Reshaping a nanobody against dUTPase

The surface this nanobody covers on deoxyuridine 5'-triphosphate nucleotidohydrolase (dUTPase) is a stretch of beta strands and adjoining loops, with exposed hydrophobic side chains bordered by charged ones. All structures and binding outcomes here come from computation, not measurement.

Target: MQVKFKKLNAAIGVTIPAPAYATPGAAGIDLAASIEGPLVVAPRDRAFVPTGLAVDIPDVNVVGLVFARSGLASKHGLTLANGVGVIDSDYKGEIICAVQNNSEVPYEIKPGDRIAQMVFMPCFQVNIAYTDELTPSDRAAGGFGSTGR

Starting nanobody: DVQLVESGGGLVQAGGSLRVSCAASGRTSDTYIMGWFRQAPGKEREFVAAILTNVSNTYYADSVKGRFTISRDSAKNTVYLQMNSLKPEDTAVYYCAALPWGKGPYYYNAAAYAYWGQGTQVTVSS

This is the structural model for those sequences.
């Protein structure tokens, strides 16, 4: 499957890293900050960080999911304010990361810093129907601990 | 609890220029995207331009690229829309809007914006 990327900033591939899979087995691509200069995210604060990229996802059953980078989250408390960013197949605007500094110290994001990662995944758009009854199962409404736990 | 007040609308001849302004007050720290939308009679409200408040990045509808420029004066909490090379099809009520935290950064989608001004009329005569 091909996904077309539009570069919205001429610096992409020059001073800001172009998106790529880092290894043959990588599940996601790193997203770099496409900003003019350093951005300081104060303790407990949030910021929108543009990536300079827009995507053309060719299939309604494909979604772009934007995740925090594990090192930034675990070591610096820099996460995504929305948990996981959802890039719908019909979203053609710039991919913008909603970063959150959950730490007690300022964090500086420099142009080109890798601030998030994006994974393309299959998804379903379902027909919603309402019912008063669910199909019986061995686990029914007993979910937590229903098997003797 | 953000209040937005537009000003600067008016009548202008085709090919002319006009600048509209949006003054923001209240809890402006809770908003991080400011946008301009417009609505012509009998049409839905459409995206015109947006600016991020924490960086200088700007976004434009294809129909206004190269003619309109959005800018921000952070000291005055004011956002401007400079409209050049105006066409009769630019005639609309222009609305300023603010996108708060808790909504996605869908800057072109009116539904993402929580705060709206009353609008200012721009009329472009042929």
């Amino acid at each position: 499957m091909q996904v077309k990327f539009k570069k919205l900033n001429a610096a992409i591939g020059v001073t800001i890293p172009a998106p790529a899979y880092a290894t043959p087995g990588a599940a996601g691509i790193d997203l770099a900050a496409s900003i003019e200069g350093p951005l300081v995210v104060a303790p407990r604060d949030r910021a929108f960080v543009p990536t300079g990229l827009a995507v053309d996802i060719p299939d309604v059953n494909v979604v772009g999911l934007v995740f925090a980078r594990s090192g930034l989250a675990s070591k610096h408390g820099l996460t995504l304010a929305n948990g996981v960013g959802v890039i719908d197949s019909d979203y053609k605007g710039e991919i913008i990361c909603a970063v959150q500094n959950n730490s007690e110290v300022p964090y500086e994001i420099k142009p080109g810093d890798r601030i998030a990662q994006m994974v393309f995944m299959p998804c379903f758009q379902v027909n919603i129907a309402y019912t008063d009854e669910l199909t019986p199962s061995d686990r029914a409404a007993g979910g937590f601990g229903s098997t003797g736990r | 609890d953000v209040q937005l007040v537009e000003s600067g609308g008016g009548l202008v001849q085709a090919g002319g220029s006009l600048r509209v302004s949006c003054a923001a007050s209240g809890r402006t720290s809770d908003t991080y995207i400011m946008g301009w939308f417009r609505q012509a009679p009998g049409k839905e409200r459409e995206f015109v331009a947006a600016i991020l408040t924490n960086v200088s990045n700007t976004y434009y509808a294809d129909s206004v690229k190269g003619r309109f420029t959005i800018s921000r004066d952070s000291a005055k909490n004011t956002v401007y829309l400079q409209m050049n090379s105006l066409k009769p099809e630019d005639t609309a009520v222009y609305y300023c809007a603010a996108l708060p935290w808790g909504k996605g950064p869908y800057y072109y989608n009116a539904a993402a914006y929580a705060y709206w001004g009353q609008g200012t009329q721009v009329t472009v005569s042929s």

Numbering runs sequentially along each chain, without an antibody scheme. All three of the binder's CDR loops reach the target. Each variant is built on, and compared with, the current lead, initially the starting nanobody.

The first variant changes tyrosine 59 to leucine, tyrosine 106 to methionine, tyrosine 107 to aspartate and tyrosine 108 to proline. These tyrosines cover target Tyr91, Gly93, Glu94 and Ile96, with hydrogen bonds to Glu94 and the Val86 backbone. Predicted binding is far weaker, and no reliable pose emerges. Losing four rings together probably strips away too much packing.

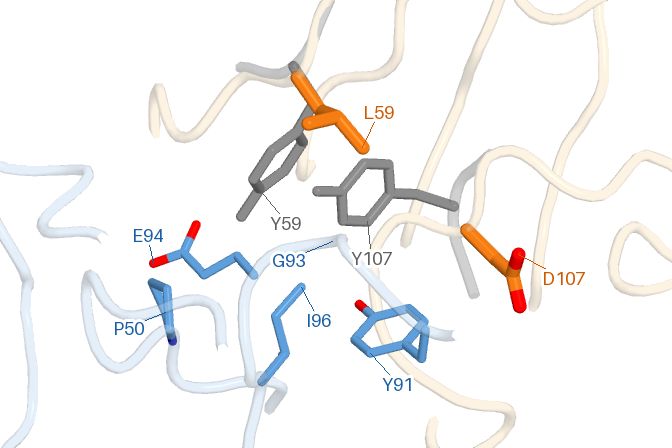
Tyrosine 107 to aspartate and tyrosine 59 to leucine, overlaid on the earlier pose near target Glu94 and Ile96, with old side chains gray, new ones orange and target residues blue. In every panel, a dashed line is a polar contact in that particular model; the discussion ignores those that don't recur across predictions.

Next come tryptophan 101 to glutamine and proline 105 to lysine. The tryptophan lies against target Arg46, Ala47, Phe48, Ala81 and Ala98, the proline against Phe48 and Ile96. The pair badly underperforms in silico, leaving the pose uncertain. Two flexible polar side chains may cover this largely hydrophobic patch poorly.

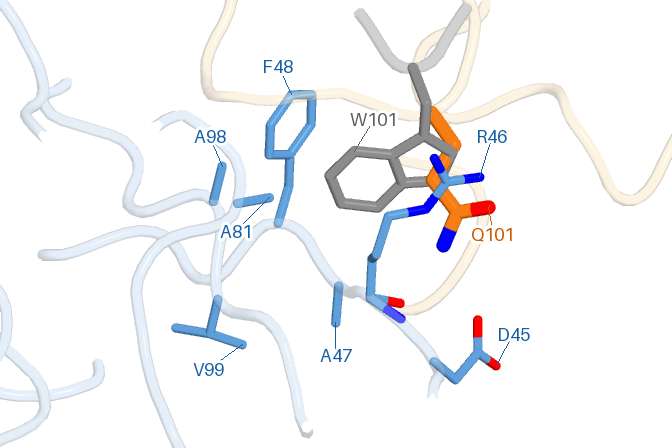
Tryptophan 101 to glutamine, overlaid on the earlier pose by target Arg46, Phe48 and Ala81.

Another variant combines leucine 52 to glutamate, asparagine 54 to tyrosine, proline 105 to phenylalanine and tyrosine 106 to asparagine. Leu52 touches target Pro50 and Ile96, Pro105 touches Phe48 and Ile96, and Asn54 and Tyr106 bond to the target's Phe48 and Val86 backbone, respectively. Predicted binding is much weaker, with no dependable pose. Burying a charge at 52 is one possible cause among several.

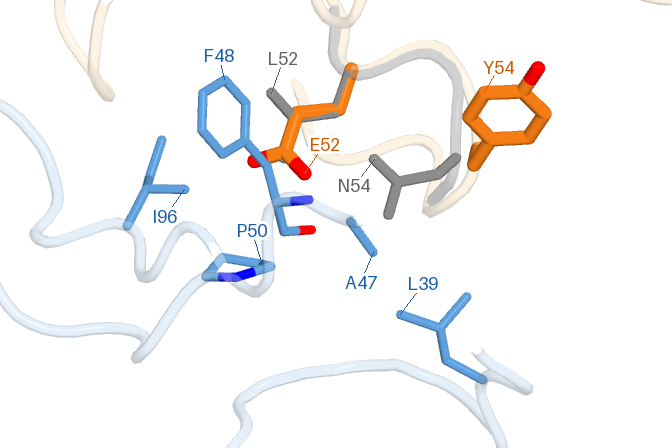
Asparagine 54 to tyrosine and leucine 52 to glutamate, overlaid on the earlier pose near target Phe48, Pro50 and Ile96.

Tyrosine 107 to arginine and tyrosine 108 to lysine replace rings that together contact target Tyr91, Gly93, Glu94 and Ile96. This variant underperforms heavily in silico and cannot be placed reliably. Positive charge near the target's Glu94 apparently does not make up for the rings.

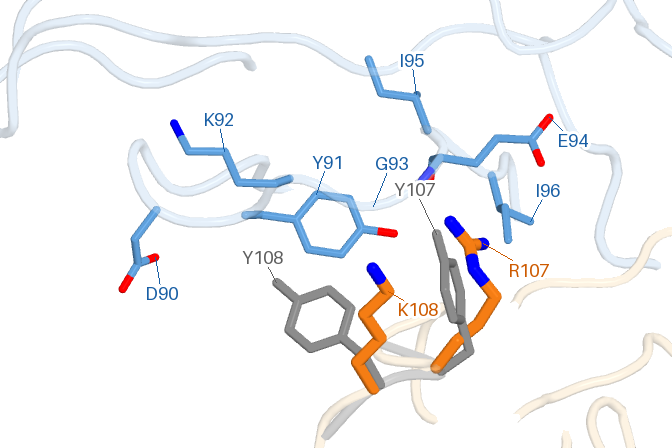
Tyrosine 107 to arginine and tyrosine 108 to lysine, overlaid on the earlier pose along target Tyr91, Gly93 and Glu94.

Asparagine 54 to glutamine lengthens a CDR2 side chain that hydrogen-bonds to the backbone of target Phe48. Predicted binding is stronger, making this the current lead. Gln54 keeps that bond, adds one to the target's Arg46 backbone and rests against Ala47, while binder Asn57 bonds to the backbone of target Ser34. The extra methylene probably lets the amide reach further along the strand.

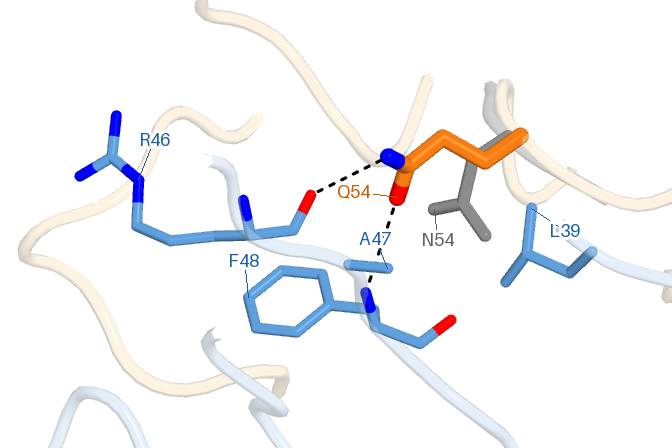
Asparagine 54 to glutamine beside target Arg46, Ala47 and Phe48.

Leucine 99 to aspartate and lysine 103 to serine alter CDR3 residues that only graze target Phe48. The variant outperforms the current lead in silico and replaces it. Neither new residue holds a steady contact, so the benefit may be indirect. Binder Tyr32 now engages target Asp45 and Arg46, and Leu52 meets Ile96, while Trp101 loses target Ala47, Pro105 loses Phe48 and Asn57 loses its new bond.

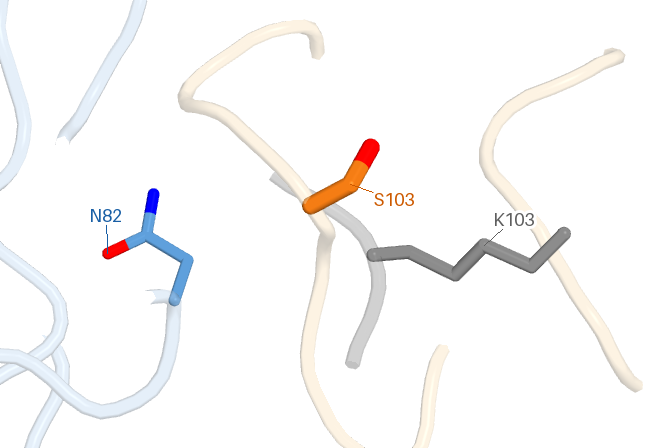
Lysine 103 to serine near target Asn82, with the old binder overlaid on the new pose.

The following variant takes glutamine 54 to asparagine, valine 55 to alanine, aspartate 99 to isoleucine and tyrosine 106 to aspartate. Gln54 holds the target's Arg46 and Phe48 backbone, Val55 touches Leu39 and Pro50, Asp99 has no lasting contact, and Tyr106 engages Val86, Asp88 and Tyr91. Predicted binding is far weaker. Asn54 retains only Phe48, Ala55 only Pro50 and Asp106 only Tyr91. The shorter side chains seem to lack reach, and a new salt bridge from binder Asp30 to target Arg46 does not compensate.

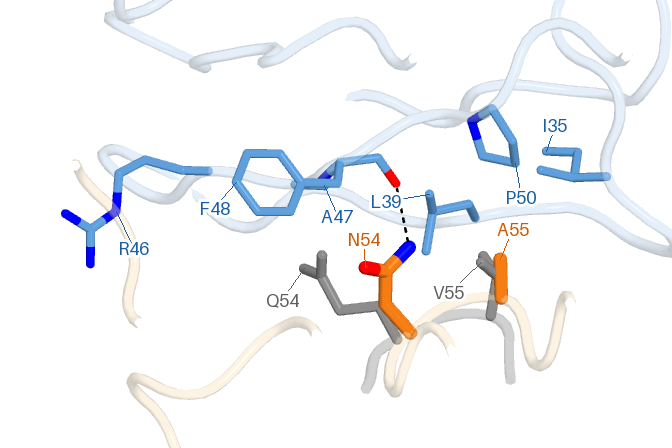
Glutamine 54 to asparagine and valine 55 to alanine near target Leu39, Arg46, Phe48 and Pro50.

Tyrosine 32 to glutamine and valine 55 to leucine come with tyrosines 106 and 108 to proline. Tyr32 contacts target Asp45, Arg46 and Phe48, Val55 meets Leu39 and Pro50, and the CDR3 tyrosines flank Tyr91 while bonding to nearby backbone. In silico, the variant underperforms by a wide margin and has no trustworthy pose. Two added prolines could distort CDR3.

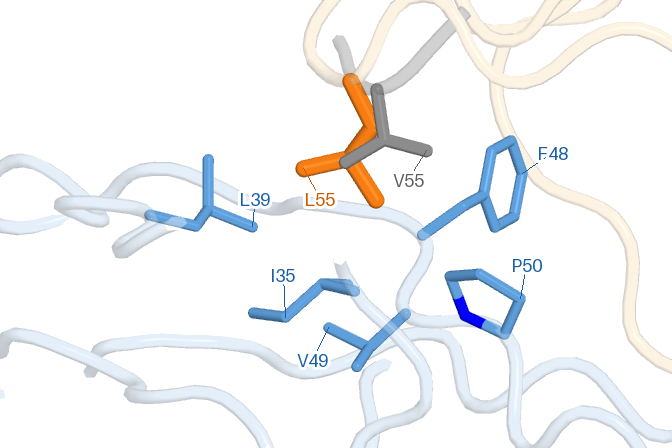
Valine 55 to leucine among target Ile35, Leu39 and Pro50.

Next are tyrosine 32 to leucine, asparagine 57 to glutamine, glycine 104 to phenylalanine and tyrosine 107 to lysine. Tyr32 sits by target Asp45, Arg46 and Phe48, Asn57 by Pro50, and Tyr107 by Gly93, Glu94 and Ile96; Gly104 has no regular partner. Predicted binding is much weaker and the pose unresolved. Losing the ring at 107 or crowding 104 might be responsible.

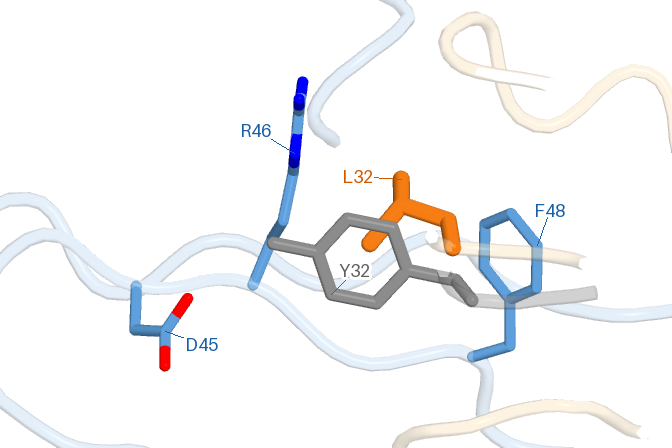
Tyrosine 32 to leucine beside target Asp45, Arg46 and Phe48.

Glutamine 54 to phenylalanine joins proline 100 to tryptophan, proline 105 to valine and tyrosine 107 to aspartate. Gln54 bonds to the target's Arg46 and Phe48 backbone, Pro100 brushes Arg46, Pro105 meets Ile87 and Tyr91, and Tyr107 covers Gly93, Glu94 and Ile96. The combination greatly underperforms in silico, without a credible pose. Phenylalanine cannot supply the amide's hydrogen bonds, and Asp107 may repel target Glu94.

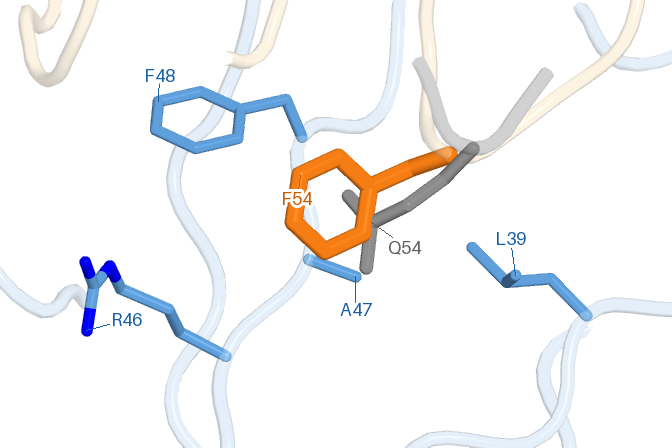
Glutamine 54 to phenylalanine next to target Arg46, Ala47 and Phe48.

Another variant changes tyrosine 32 to leucine, proline 100 to glycine, tryptophan 101 to lysine and glycine 104 to serine. Tyr32 bonds to target Asp45 and lies on Arg46 and Phe48. Pro100 skims Arg46, Trp101 by now only skims Arg46 and Phe48, and Gly104 has no steady contact. Predicted binding is stronger, and this becomes the current lead.

Lys101 forms a salt bridge with target Asp45, Leu32 stays on Arg46 and Phe48, Ser104 grazes Phe48 and Gly100 holds no contact. Binder Gly102 gains a backbone bond to target Arg46, Ser103 meets Ala81 and Pro105 regains Phe48, although Gln54 loses its bonds and Leu52 leaves Ile96. Trading an underused ring for a charge pair plausibly helps, but the substitutions cannot be credited separately.

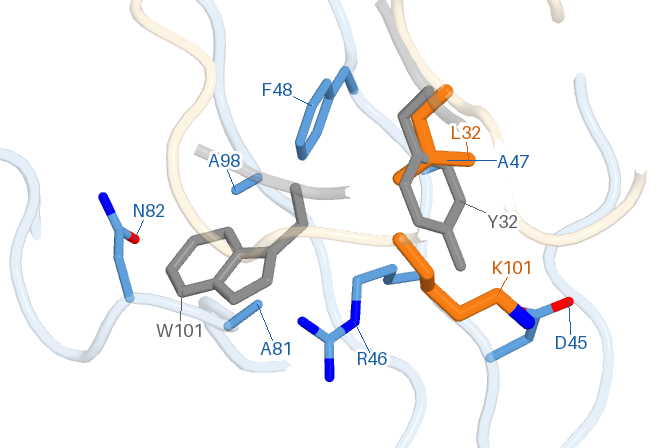
Tyrosine 32 to leucine and tryptophan 101 to lysine by target Asp45, Arg46 and Phe48.

Serine 29 to aspartate and alanine 112 to glycine involve residues with no persistent target contact. Predicted binding is essentially unchanged, so neither is kept. The replacements also stay clear of the target, which likely explains the result.

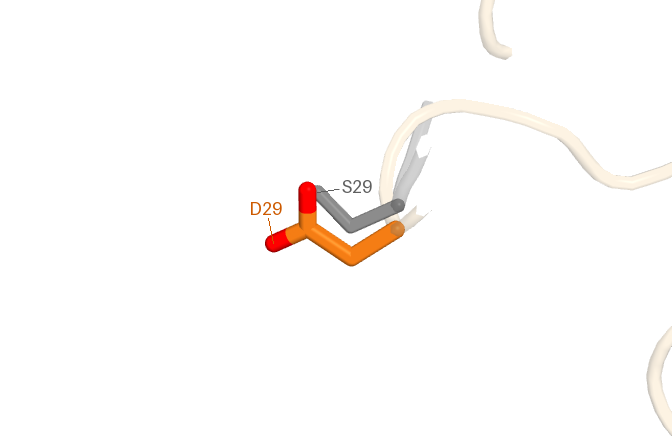
Serine 29 to aspartate, with no target residue close enough to draw.

Leucine 52 to tyrosine is paired with serine 104 to proline. Leu52 nestles against target Phe48 and Pro50, and Ser104 lightly touches Phe48. Predicted binding turns out far weaker, with no convincing pose. The ring may be too large, or the proline may strain CDR3.

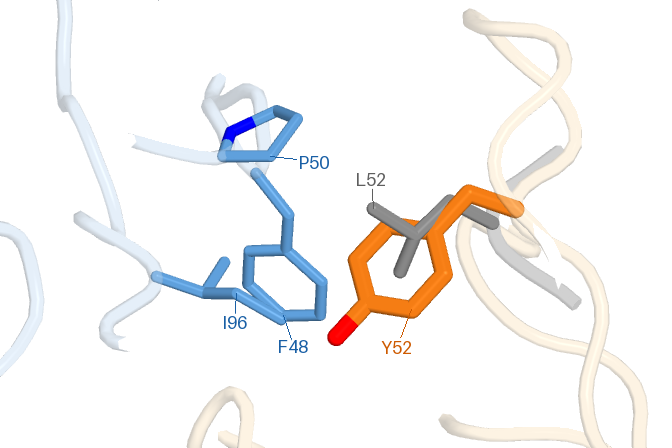
Leucine 52 to tyrosine among target Phe48, Pro50 and Ile96.

Proline 105 to leucine and tyrosine 108 to threonine replace residues resting on target Phe48, Ile96 and Ala98, and on Tyr91, respectively. The pair underperforms in silico. Leu105 keeps the proline's partners and adds target Cys97, while Thr108 loses contact. Despite gains at binder Leu32 and Tyr106, Gly102 loses target Arg46 and Ser103 loses Ala81, suggesting that the proline helps shape the loop.

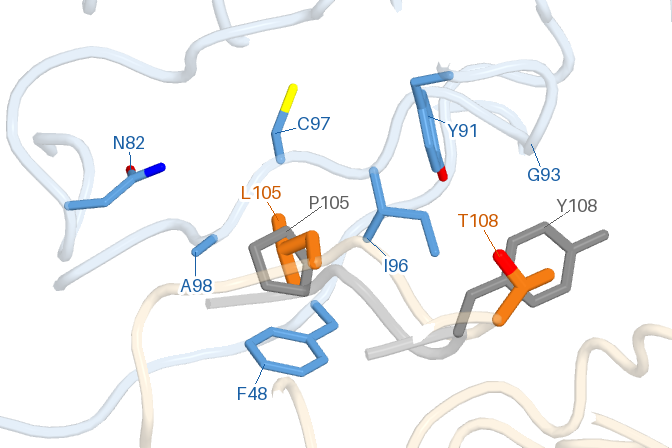
Proline 105 to leucine and tyrosine 108 to threonine near target Phe48, Tyr91 and Ile96.

Next come isoleucine 33 to leucine, asparagine 57 to threonine, serine 103 to lysine and tyrosine 107 to phenylalanine. In order, the old residues touch target Phe48, Pro50, Ala81 with Asn82, and Ile96. Predicted binding is weaker. Leu33, Thr57 and Phe107 keep those partners, but Lys103 makes only glancing contacts and binder Gly102 loses its bond to target Arg46. A small residue may fit 103 better.

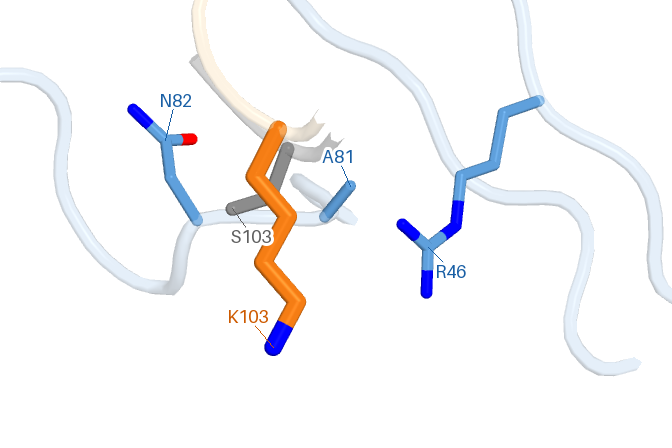
Serine 103 to lysine near target Arg46, Ala81 and Asn82.

Serine 29, tyrosine 108, asparagine 109 and alanine 114 each change to aspartate. Only Tyr108 has a steady contact, with target Tyr91. This variant outperforms the current lead in silico and takes its place. Asp108 merely brushes target Tyr91, which binder Tyr106 now lies against, and the other aspartates hold no contact. The contacts do little to explain the gain.

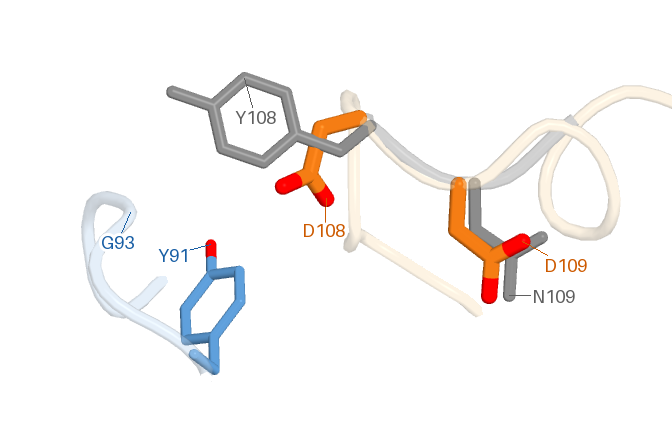
Tyrosine 108 to aspartate and asparagine 109 to aspartate near target Tyr91 and Gly93.

That variant is the best overall, with a confidently modelled interface and predicted binding far stronger than at the start. It carries Asp29, Leu32, Gln54, Asp99, Gly100, Lys101, Ser103, Ser104, Asp108, Asp109 and Asp114.

Final nanobody: DVQLVESGGGLVQAGGSLRVSCAASGRTDDTLIMGWFRQAPGKEREFVAAILTQVSNTYYADSVKGRFTISRDSAKNTVYLQMNSLKPEDTAVYYCAADGKGSSPYYDDAAAYDYWGQGTQVTVSS

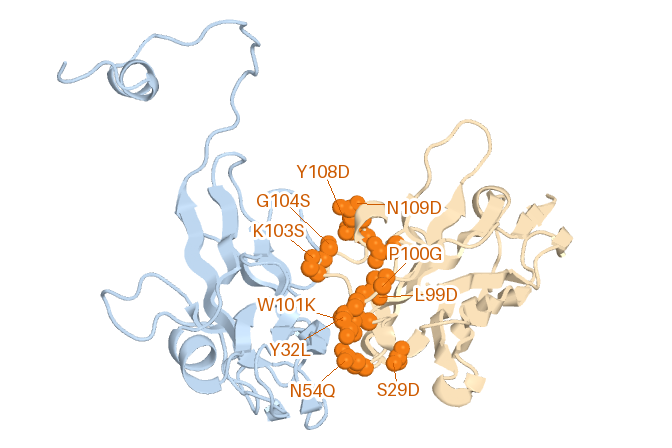
The final complex, target pale blue and binder pale orange, with side chains that differ from the start as orange spheres.

The predictions favor compact hydrophobic residues over the target's Phe48, Pro50 and Ile96, supplied by binder Leu32, Ile33, Leu52, Val55 and Pro105. Around target Asp45 and Arg46, they favor Lys101 for a salt bridge, Gly102 for a backbone bond and Gln54, the only substitution tested alone, for reaching the strand. Small Ser103 suits target Ala81 and Asn82. Binder tyrosines 59, 106 and 107 combine packing with hydrogen bonds to target Glu94 and the Val86 backbone, whereas the ring at 108 appears dispensable.

The predictions disfavor replacing Pro105, removing the rings at 106 or 107, placing charge or bulk at 52, and putting an aromatic at 54. Those warnings all come from combined substitutions, so each is tentative.